Side-chain substitutions in a minibinder against a Lactobacillus transposase

A surface crowded with lysines and arginines is awkward to bind: its charged groups are flexible and costly to strip of water, and the nonpolar patches between them are small. This site on a Lactobacillus transposase posed that problem for a helical minibinder of 93 residues. All structures and outcomes described here were computed, not measured.

Target sequence: MIVSFFVSKYSFDFKVKVVSEYLENHDSMNGLSKKYKINISIIRKWIHQAEQNGLSSLQVKHSKRVYSPDFKIDVVRYYLNNPNLGELPVATKFNIHSSKVFSWVKKFKHEGIAGLLPKQKGRPSRMSKKIKY

Starting binder: SFLTDAQEDSLIEEINDLIWDFYNDNGLDYGEEPPEEIYQDLIETIEYIGIFTKEEIEEIMEMRYEFVESGELEFEDAIDMAVAQMIEKKANQ

In silico complex, binder last:
Amino acid sequence: MIVSFFVSKYSFDFKVKVVSEYLENHDSMNGLSKKYKINISIIRKWIHQAEQNGLSSLQVKHSKRVYSPDFKIDVVRYYLNNPNLGELPVATKFNIHSSKVFSWVKKFKHEGIAGLLPKQKGRPSRMSKKIKY
Amino acid sequence: SFLTDAQEDSLIEEINDLIWDFYNDNGLDYGEEPPEEIYQDLIETIEYIGIFTKEEIEEIMEMRYEFVESGELEFEDAIDMAVAQMIEKKANQ
Repeated sequence: MIVSFFVSKYSFDFKVKVVSEYLENHDSMNGLSKKYKINISIIRKWIHQAEQNGLSSLQVKHSKRVYSPDFKIDVVRYYLNNPNLGELPVATKFNIHSSKVFSWVKKFKHEGIAGLLPKQKGRPSRMSKKIKY
Repeated sequence: SFLTDAQEDSLIEEINDLIWDFYNDNGLDYGEEPPEEIYQDLIETIEYIGIFTKEEIEEIMEMRYEFVESGELEFEDAIDMAVAQMIEKKANQ
């Protein structure tokens, strides 16, 4: 299993700064939206999150997991070797969402091992070929 | 609300992870419309979770696209906002 870091456009310190200005009555949500050029729905979500769970809850929510082809193959092999199990018991064993098991099994049944590999951009089978003049 | 706060957070995280993986595994640019032949696989995978209909998932994808195209949100935040708004819309049914 490989974990990759996903960078948010807005840092934790920046979110805290914006939300703190609201909580300290220095500006309104609309004022902050105009001041920082951020959609008011985003600011409202940060404020609601901070009011419910404290400022620390504005931290980067999670790192994205990157799954190796070998890991995906192990999951699919286990699922196929245990036909009495559904996706959920398999997902529990490998500590992943059952939707991942569903997706990887479906891709494997359709494309074999190739369905579990990262795809390359500009694949020849795309129909975006331009017409030369 | 039909979901607890913890359930909502888990649902948003799961859907975000699925869409992110779909784009990365297929080499898609984050502002790109998915090719039709693989788009339905994503929709079916999200539908498998059992919370949203295909129509609701298509609305999520449209909202996400609009957020990214307008420059309002980066890809990951656009997904979270779109899912959160659909949860609110569904809760008001």

Each step made substitutions in the best binder so far, called the reference, and was compared with it. Substitutions always refer to the binder. They came in groups, so explanations for any one of them are inferences.

1. Glu13Tyr/Met81Glu outperformed the starting design in silico and became the reference. In helix 1, Tyr13 packed against target His97, to which the glutamate had hydrogen-bonded. In helix 4, Met81 had rested on target Ser41, Ile42 and Lys45, whereas Glu81 packed against and hydrogen-bonded to target Tyr10. The binder shifted, bringing its Asp5 and Asp9 onto target Arg44, a charge match that may have contributed.

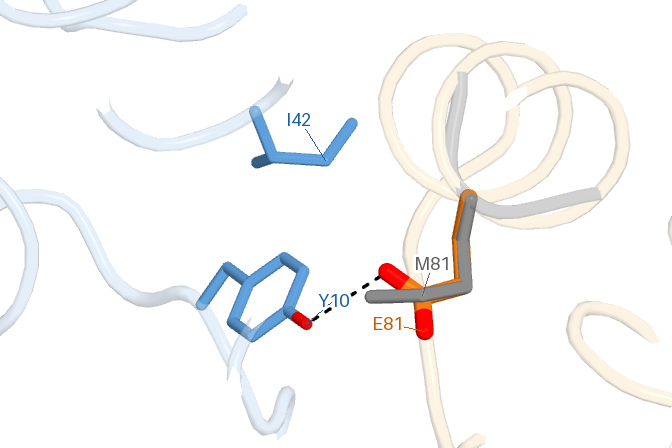
Met81Glu near target Tyr10 and Ile42, with the old binder laid onto the new pose, the old side chain gray, the new one orange and target residues blue. Dashes in these pictures mark polar contacts in a single prediction; a bond that most other predictions lack is treated as absent in the text.

2. Leu28Gly/Glu76Ala scored far below the reference. Loop residue Leu28 had made no lasting target contact, while Glu76 in helix 4 had lain against target Val60. The variant could not be placed reliably on the target, so its contacts offered no explanation.

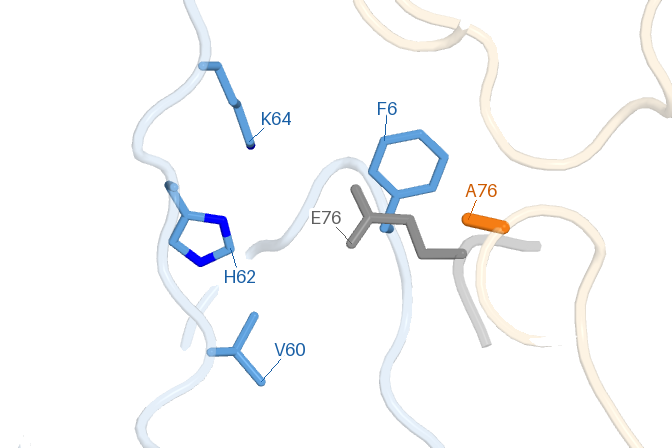
Glu76Ala with target Phe6, Val60, His62 and Lys64.

3. Trp20Tyr/Asp80Met was predicted to destabilize the complex severely. Trp20 in helix 1 had packed against target Lys64, and Asp80 in helix 4 had formed a salt bridge with target Lys45. No dependable binding geometry emerged, although neutral methionine could not have kept that bridge.

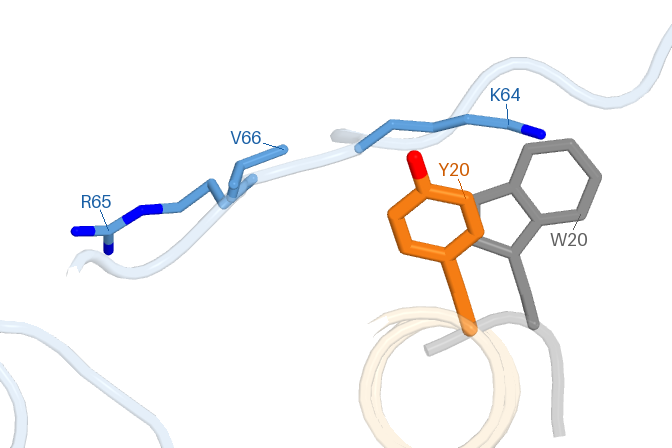
Trp20Tyr with target Lys64, Arg65 and Val66.

4. Asp29Glu/Thr45Asp scored above the reference, and both substitutions were carried forward. Loop position 29 lost its salt bridge to target Lys121. In helix 2, Thr45 had packed against target Ser99, Phe102 and Ser103; Asp45 hydrogen-bonded to Ser103 and paired with target Lys106 and Lys107. A carboxylate beside these lysines plausibly outweighed the loss in the loop.

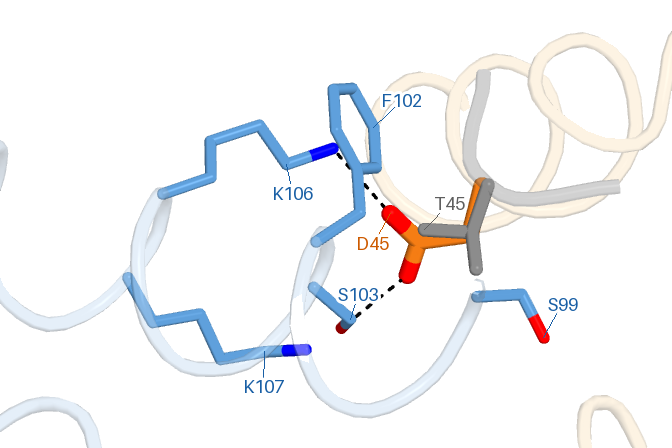
Thr45Asp with target Ser99, Phe102, Ser103, Lys106 and Lys107.

5. With Glu44Trp/Tyr65Phe/Glu66Phe/Glu74Asn, the binder underperformed in silico. Position 44 in helix 2 exchanged a salt bridge with target Lys106 for packing against that lysine and Phe102, perhaps a poor trade. Loop position 74 went from grazing target Ser8 to resting on Val60. Positions 65 and 66 in helix 3 held no steady contact before or after.

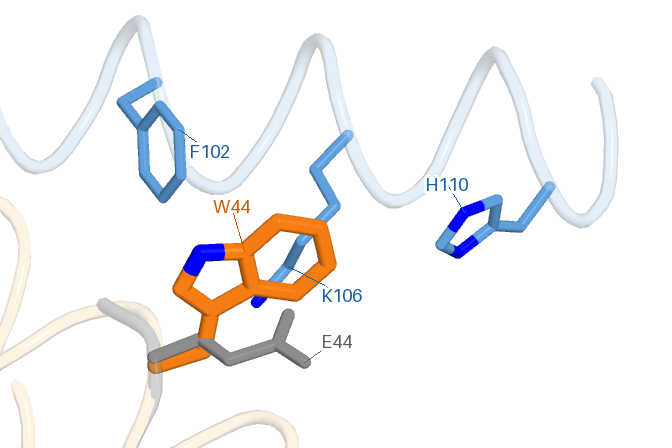
Glu44Trp with target Phe102, Lys106 and His110.

6. Tyr65Arg/Asp77Ala scored far below the reference. Asp77 in helix 4 had packed against target Tyr10 and paired with Lys15, whereas alanine only brushed target Phe6. The binder moved, and its Asp9 and Glu72 lost bonds to target Arg44 and Lys9, respectively. Since position 65 stayed out of contact, the missing carboxylate was the likelier cause.

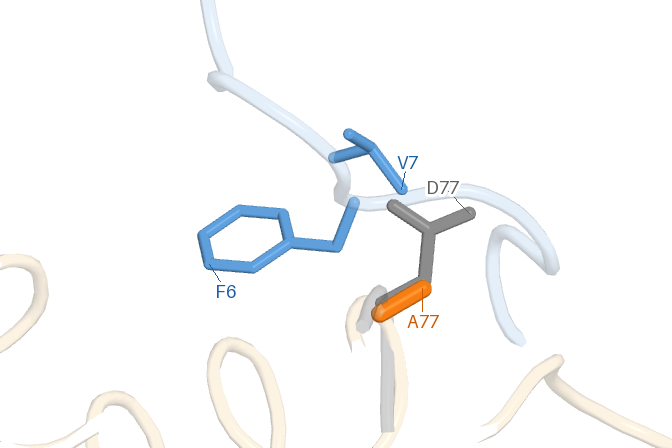
Asp77Ala near target Phe6 and Val7, with the old binder laid onto the new pose.

7. Glu14Tyr/Pro35Trp/Tyr65Ile/Glu72Tyr was predicted to destabilize the complex. Tyr14 in helix 1 stayed against target His97 but lacked the hydrogen bond to Ser99. Loop residue Tyr72 kept the backbone bond to target Lys9, but a hydrogen bond replaced the salt bridge. Loop position 35 moved from target Ser125 to Arg126, and position 65 remained unengaged. Removing acids from a basic site may have been the cost.

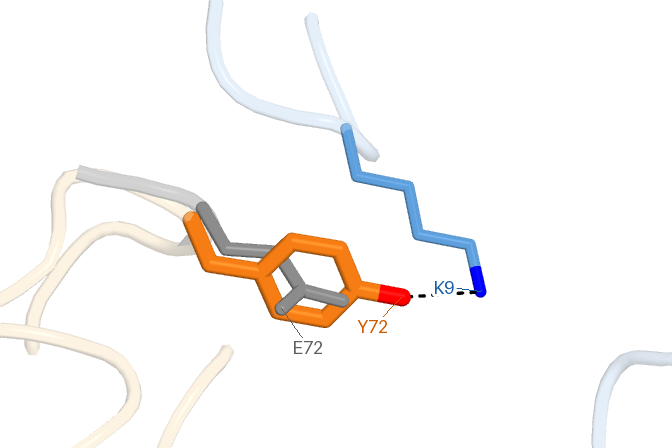
Glu72Tyr with target Lys9.

8. Tyr39Trp/Asp45Glu/Glu76Tyr/Asp77Phe underperformed by a wide margin in silico. Tyr39 in helix 2 had lacked a steady partner, but Asp45 had paired with target Lys106 and Lys107, Glu76 with target Lys64, and Asp77 with target Lys15. Aromatic rings could not reproduce the helix 4 salt bridges, though without a trustworthy pose the cause remained uncertain.

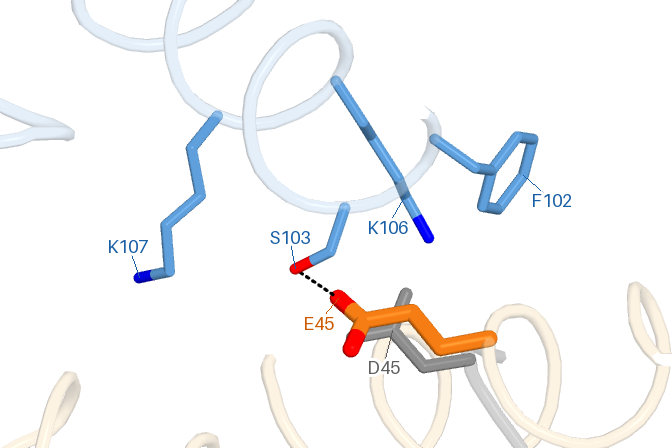
Asp45Glu with target Phe102, Ser103, Lys106 and Lys107.

9. Ser10Thr/Tyr13Glu/Phe22Glu/Asp45Thr was predicted to stabilize the complex and became the reference. In helix 1, Thr10 newly grazed target His97 as position 13 left it, and Glu22 paired with target Lys107 where phenylalanine had made no steady contact. Thr45 gave up the aspartate's salt bridges, regained packing on target Ser99 and Phe102, and hydrogen-bonded to Lys106. Binder Asp41 also reached target Lys107, and binder Glu37 bonded to target His110. Other acids thus appeared to take over the charge pairing from position 45.

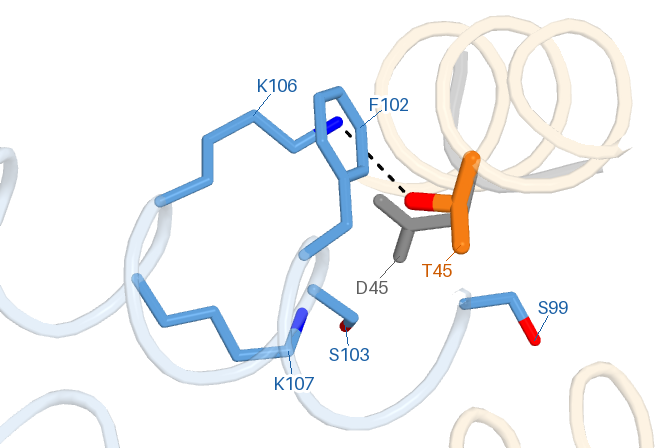
Asp45Thr with target Ser99, Phe102, Ser103, Lys106 and Lys107.

10. Glu14Asp/Ala84Met scored far below the new reference. Asp14 preserved the contacts with target His97 and Ser99, while position 84 in helix 4 moved from target Asn39 and Ile42 to Ser41. The binder shifted, parting its Asp5 from target Arg44 and its Glu8 from target Ser41. Either the shorter acid or the bulkier methionine could have forced the move.

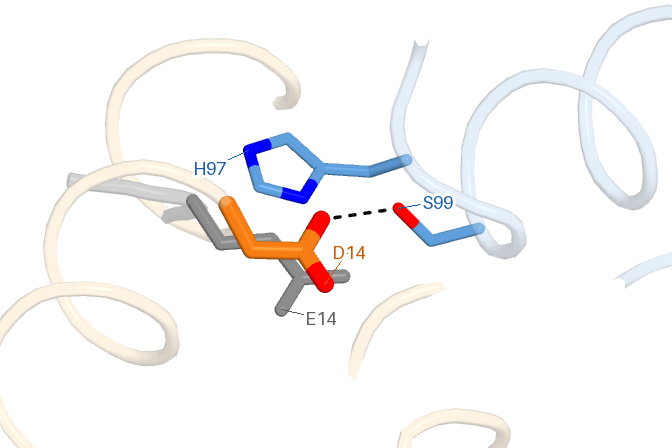
Glu14Asp with target His97 and Ser99.

11. For Glu22Trp/Tyr48His, the predicted destabilization was large. Trp22 forfeited the salt bridge to target Lys107. Tyr48 in helix 2 had covered target Glu87, Ser98, Ser99 and Phe102; the smaller histidine hydrogen-bonded to Glu87 and kept Phe102 but left the serines, and the binder shifted. Lost charge pairing and reduced packing may both have mattered.

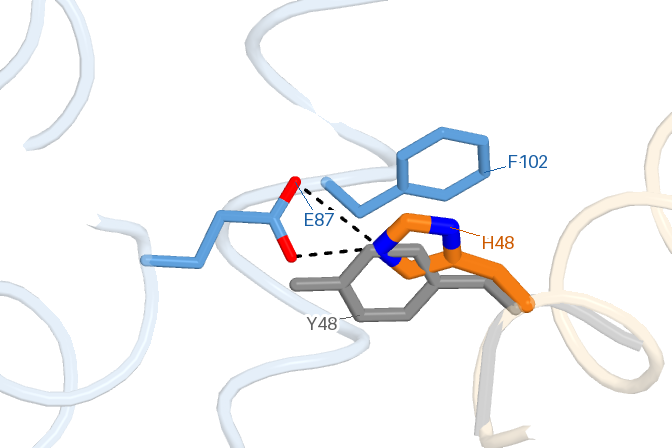
Tyr48His near target Glu87 and Phe102, with the old binder laid onto the new pose.

12. Asp25Glu/Gly71Glu/Asp77Ala/Asp80Glu greatly underperformed in silico. Glu25 in helix 1 retained the bonds to target Lys72 and Lys119, and loop position 71 still skimmed target Ser8. However, Ala77 lost target Tyr10 and Lys15, and Glu80 only grazed target Lys45 in an altered pose. As in step 6, the damage seemed to center on helix 4.

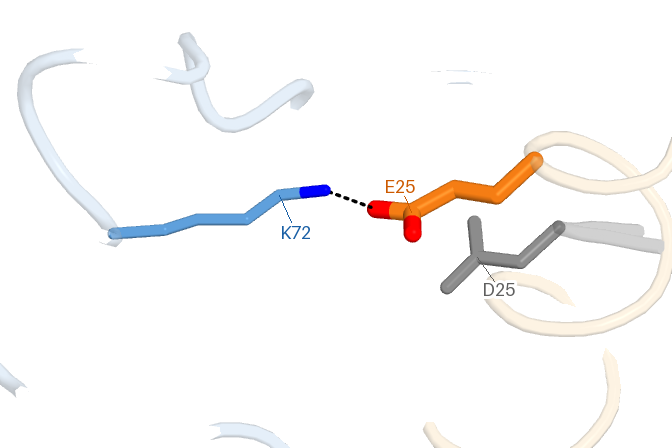
Asp25Glu with target Lys72.

13. Trp20Val/Asp25Gln/Glu29Tyr/Asp80Asn scored far below the reference. Val20 lost the tryptophan's packing on target Ser63, and position 29 stayed unengaged. Gln25 kept the backbone bond to target Lys119 but traded the Lys72 salt bridge for hydrogen bonds to that lysine and target Gly115. Asn80 left target Lys45 as the binder moved. Neutral amides were probably poor stand-ins for these carboxylates.

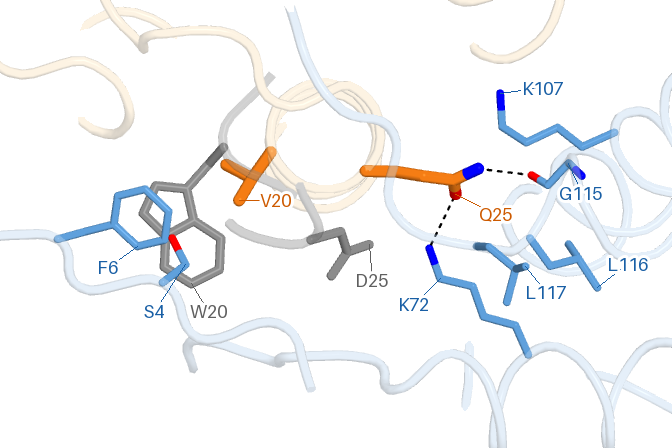
Asp25Gln and Trp20Val with target residues including Phe6, Lys72 and Gly115.

14. Asp9Thr/Asn16Tyr/Gly71Ile/Glu88Asn was predicted to destabilize the complex. In helix 1, Thr9 exchanged the salt bridge with target Arg44 for packing on target Lys45 and His48, and Tyr16 settled on target His62 where asparagine had made only glancing contacts. Ile71 left target Ser8, and Asn88 in helix 4 lost the hydrogen bond to target Asn39. New packing in the shifted pose apparently failed to repay the lost polar bonds.

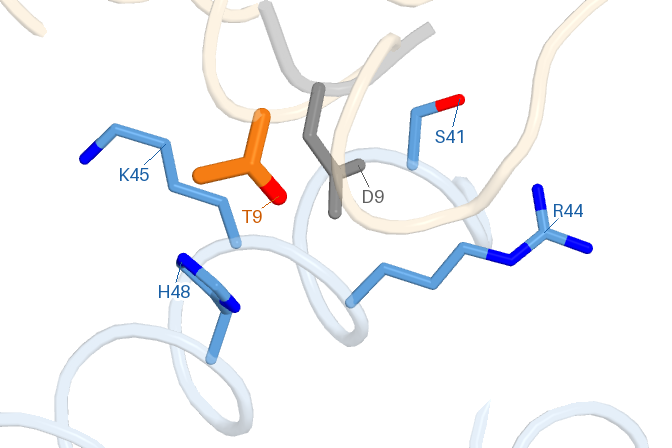
Asp9Thr with target Ser41, Arg44, Lys45 and His48.

15. Leu18Ile/Asp80Arg underperformed in silico. Leu18 in helix 1 had packed against target Ser99 and Lys100, but isoleucine reached only Ser99. Arg80 put a positive charge beside target Lys45 in place of a salt bridge. Repulsion may explain why the binder shifted and its Asp5 lost target Arg44.

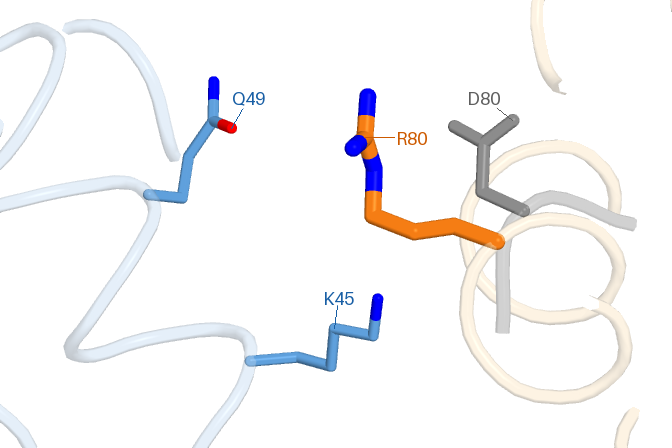
Asp80Arg near target Lys45 and Gln49, with the old binder laid onto the new pose.

16. Glu29Arg/Thr45Asn scored below the reference. Position 29 had no steady partner in either form. Asn45 kept the hydrogen bond to target Lys106 and added one to Ser103, but lost the packing on target Ser99 and Phe102. It offered neither threonine's fit nor aspartate's charge, which may account for the decline.

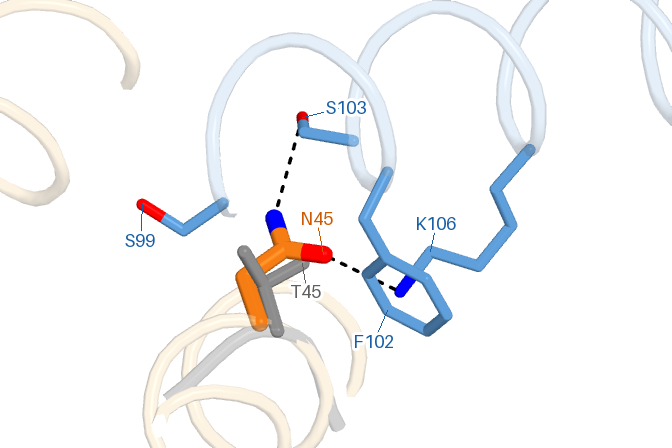
Thr45Asn with target Ser99, Phe102, Ser103 and Lys106.

The design from step 9 was the best overall and scored far above the start, with a confidently predicted interface. It carried Ser10Thr/Phe22Glu/Asp29Glu/Met81Glu, positions 13 and 45 having returned to their starting residues.

Final binder: SFLTDAQEDTLIEEINDLIWDEYNDNGLEYGEEPPEEIYQDLIETIEYIGIFTKEEIEEIMEMRYEFVESGELEFEDAIDEAVAQMIEKKANQ

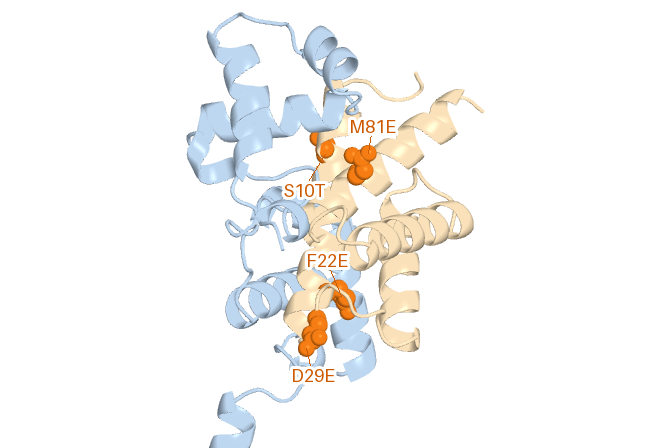
The final complex, with the target pale blue, the binder pale orange and side chains that differ from the start as orange spheres.

Overall, the predictions favored carboxylates facing the target's basic groups. In binder helix 1, Asp5, Glu8 and Asp9 met target Arg44, Asp17 and Asp21 met target Lys100, Glu22 met target Lys107, and Asp25 met target Lys72. Binder Asp41 and Glu44 engaged target Lys106, while binder Glu72, Asp77 and Asp80 paired with target Lys9, Lys15 and Lys45, respectively. Glutamates at binder positions 14, 81 and 88 supplied hydrogen bonds.

Between the charges, the favored binder packed Leu18, Thr45 and Tyr48 around target Ser99, laid Trp20 on target Ser63, and kept a small alanine at position 84. Aspartate also served at position 45 in an earlier background. Although no substitution was tested alone, the predictions argued against replacing binder Glu76, Asp77 or Asp80, shrinking the aromatics at positions 20 and 48, putting positive charge near target Lys45, and trading salt bridges for bulky packing.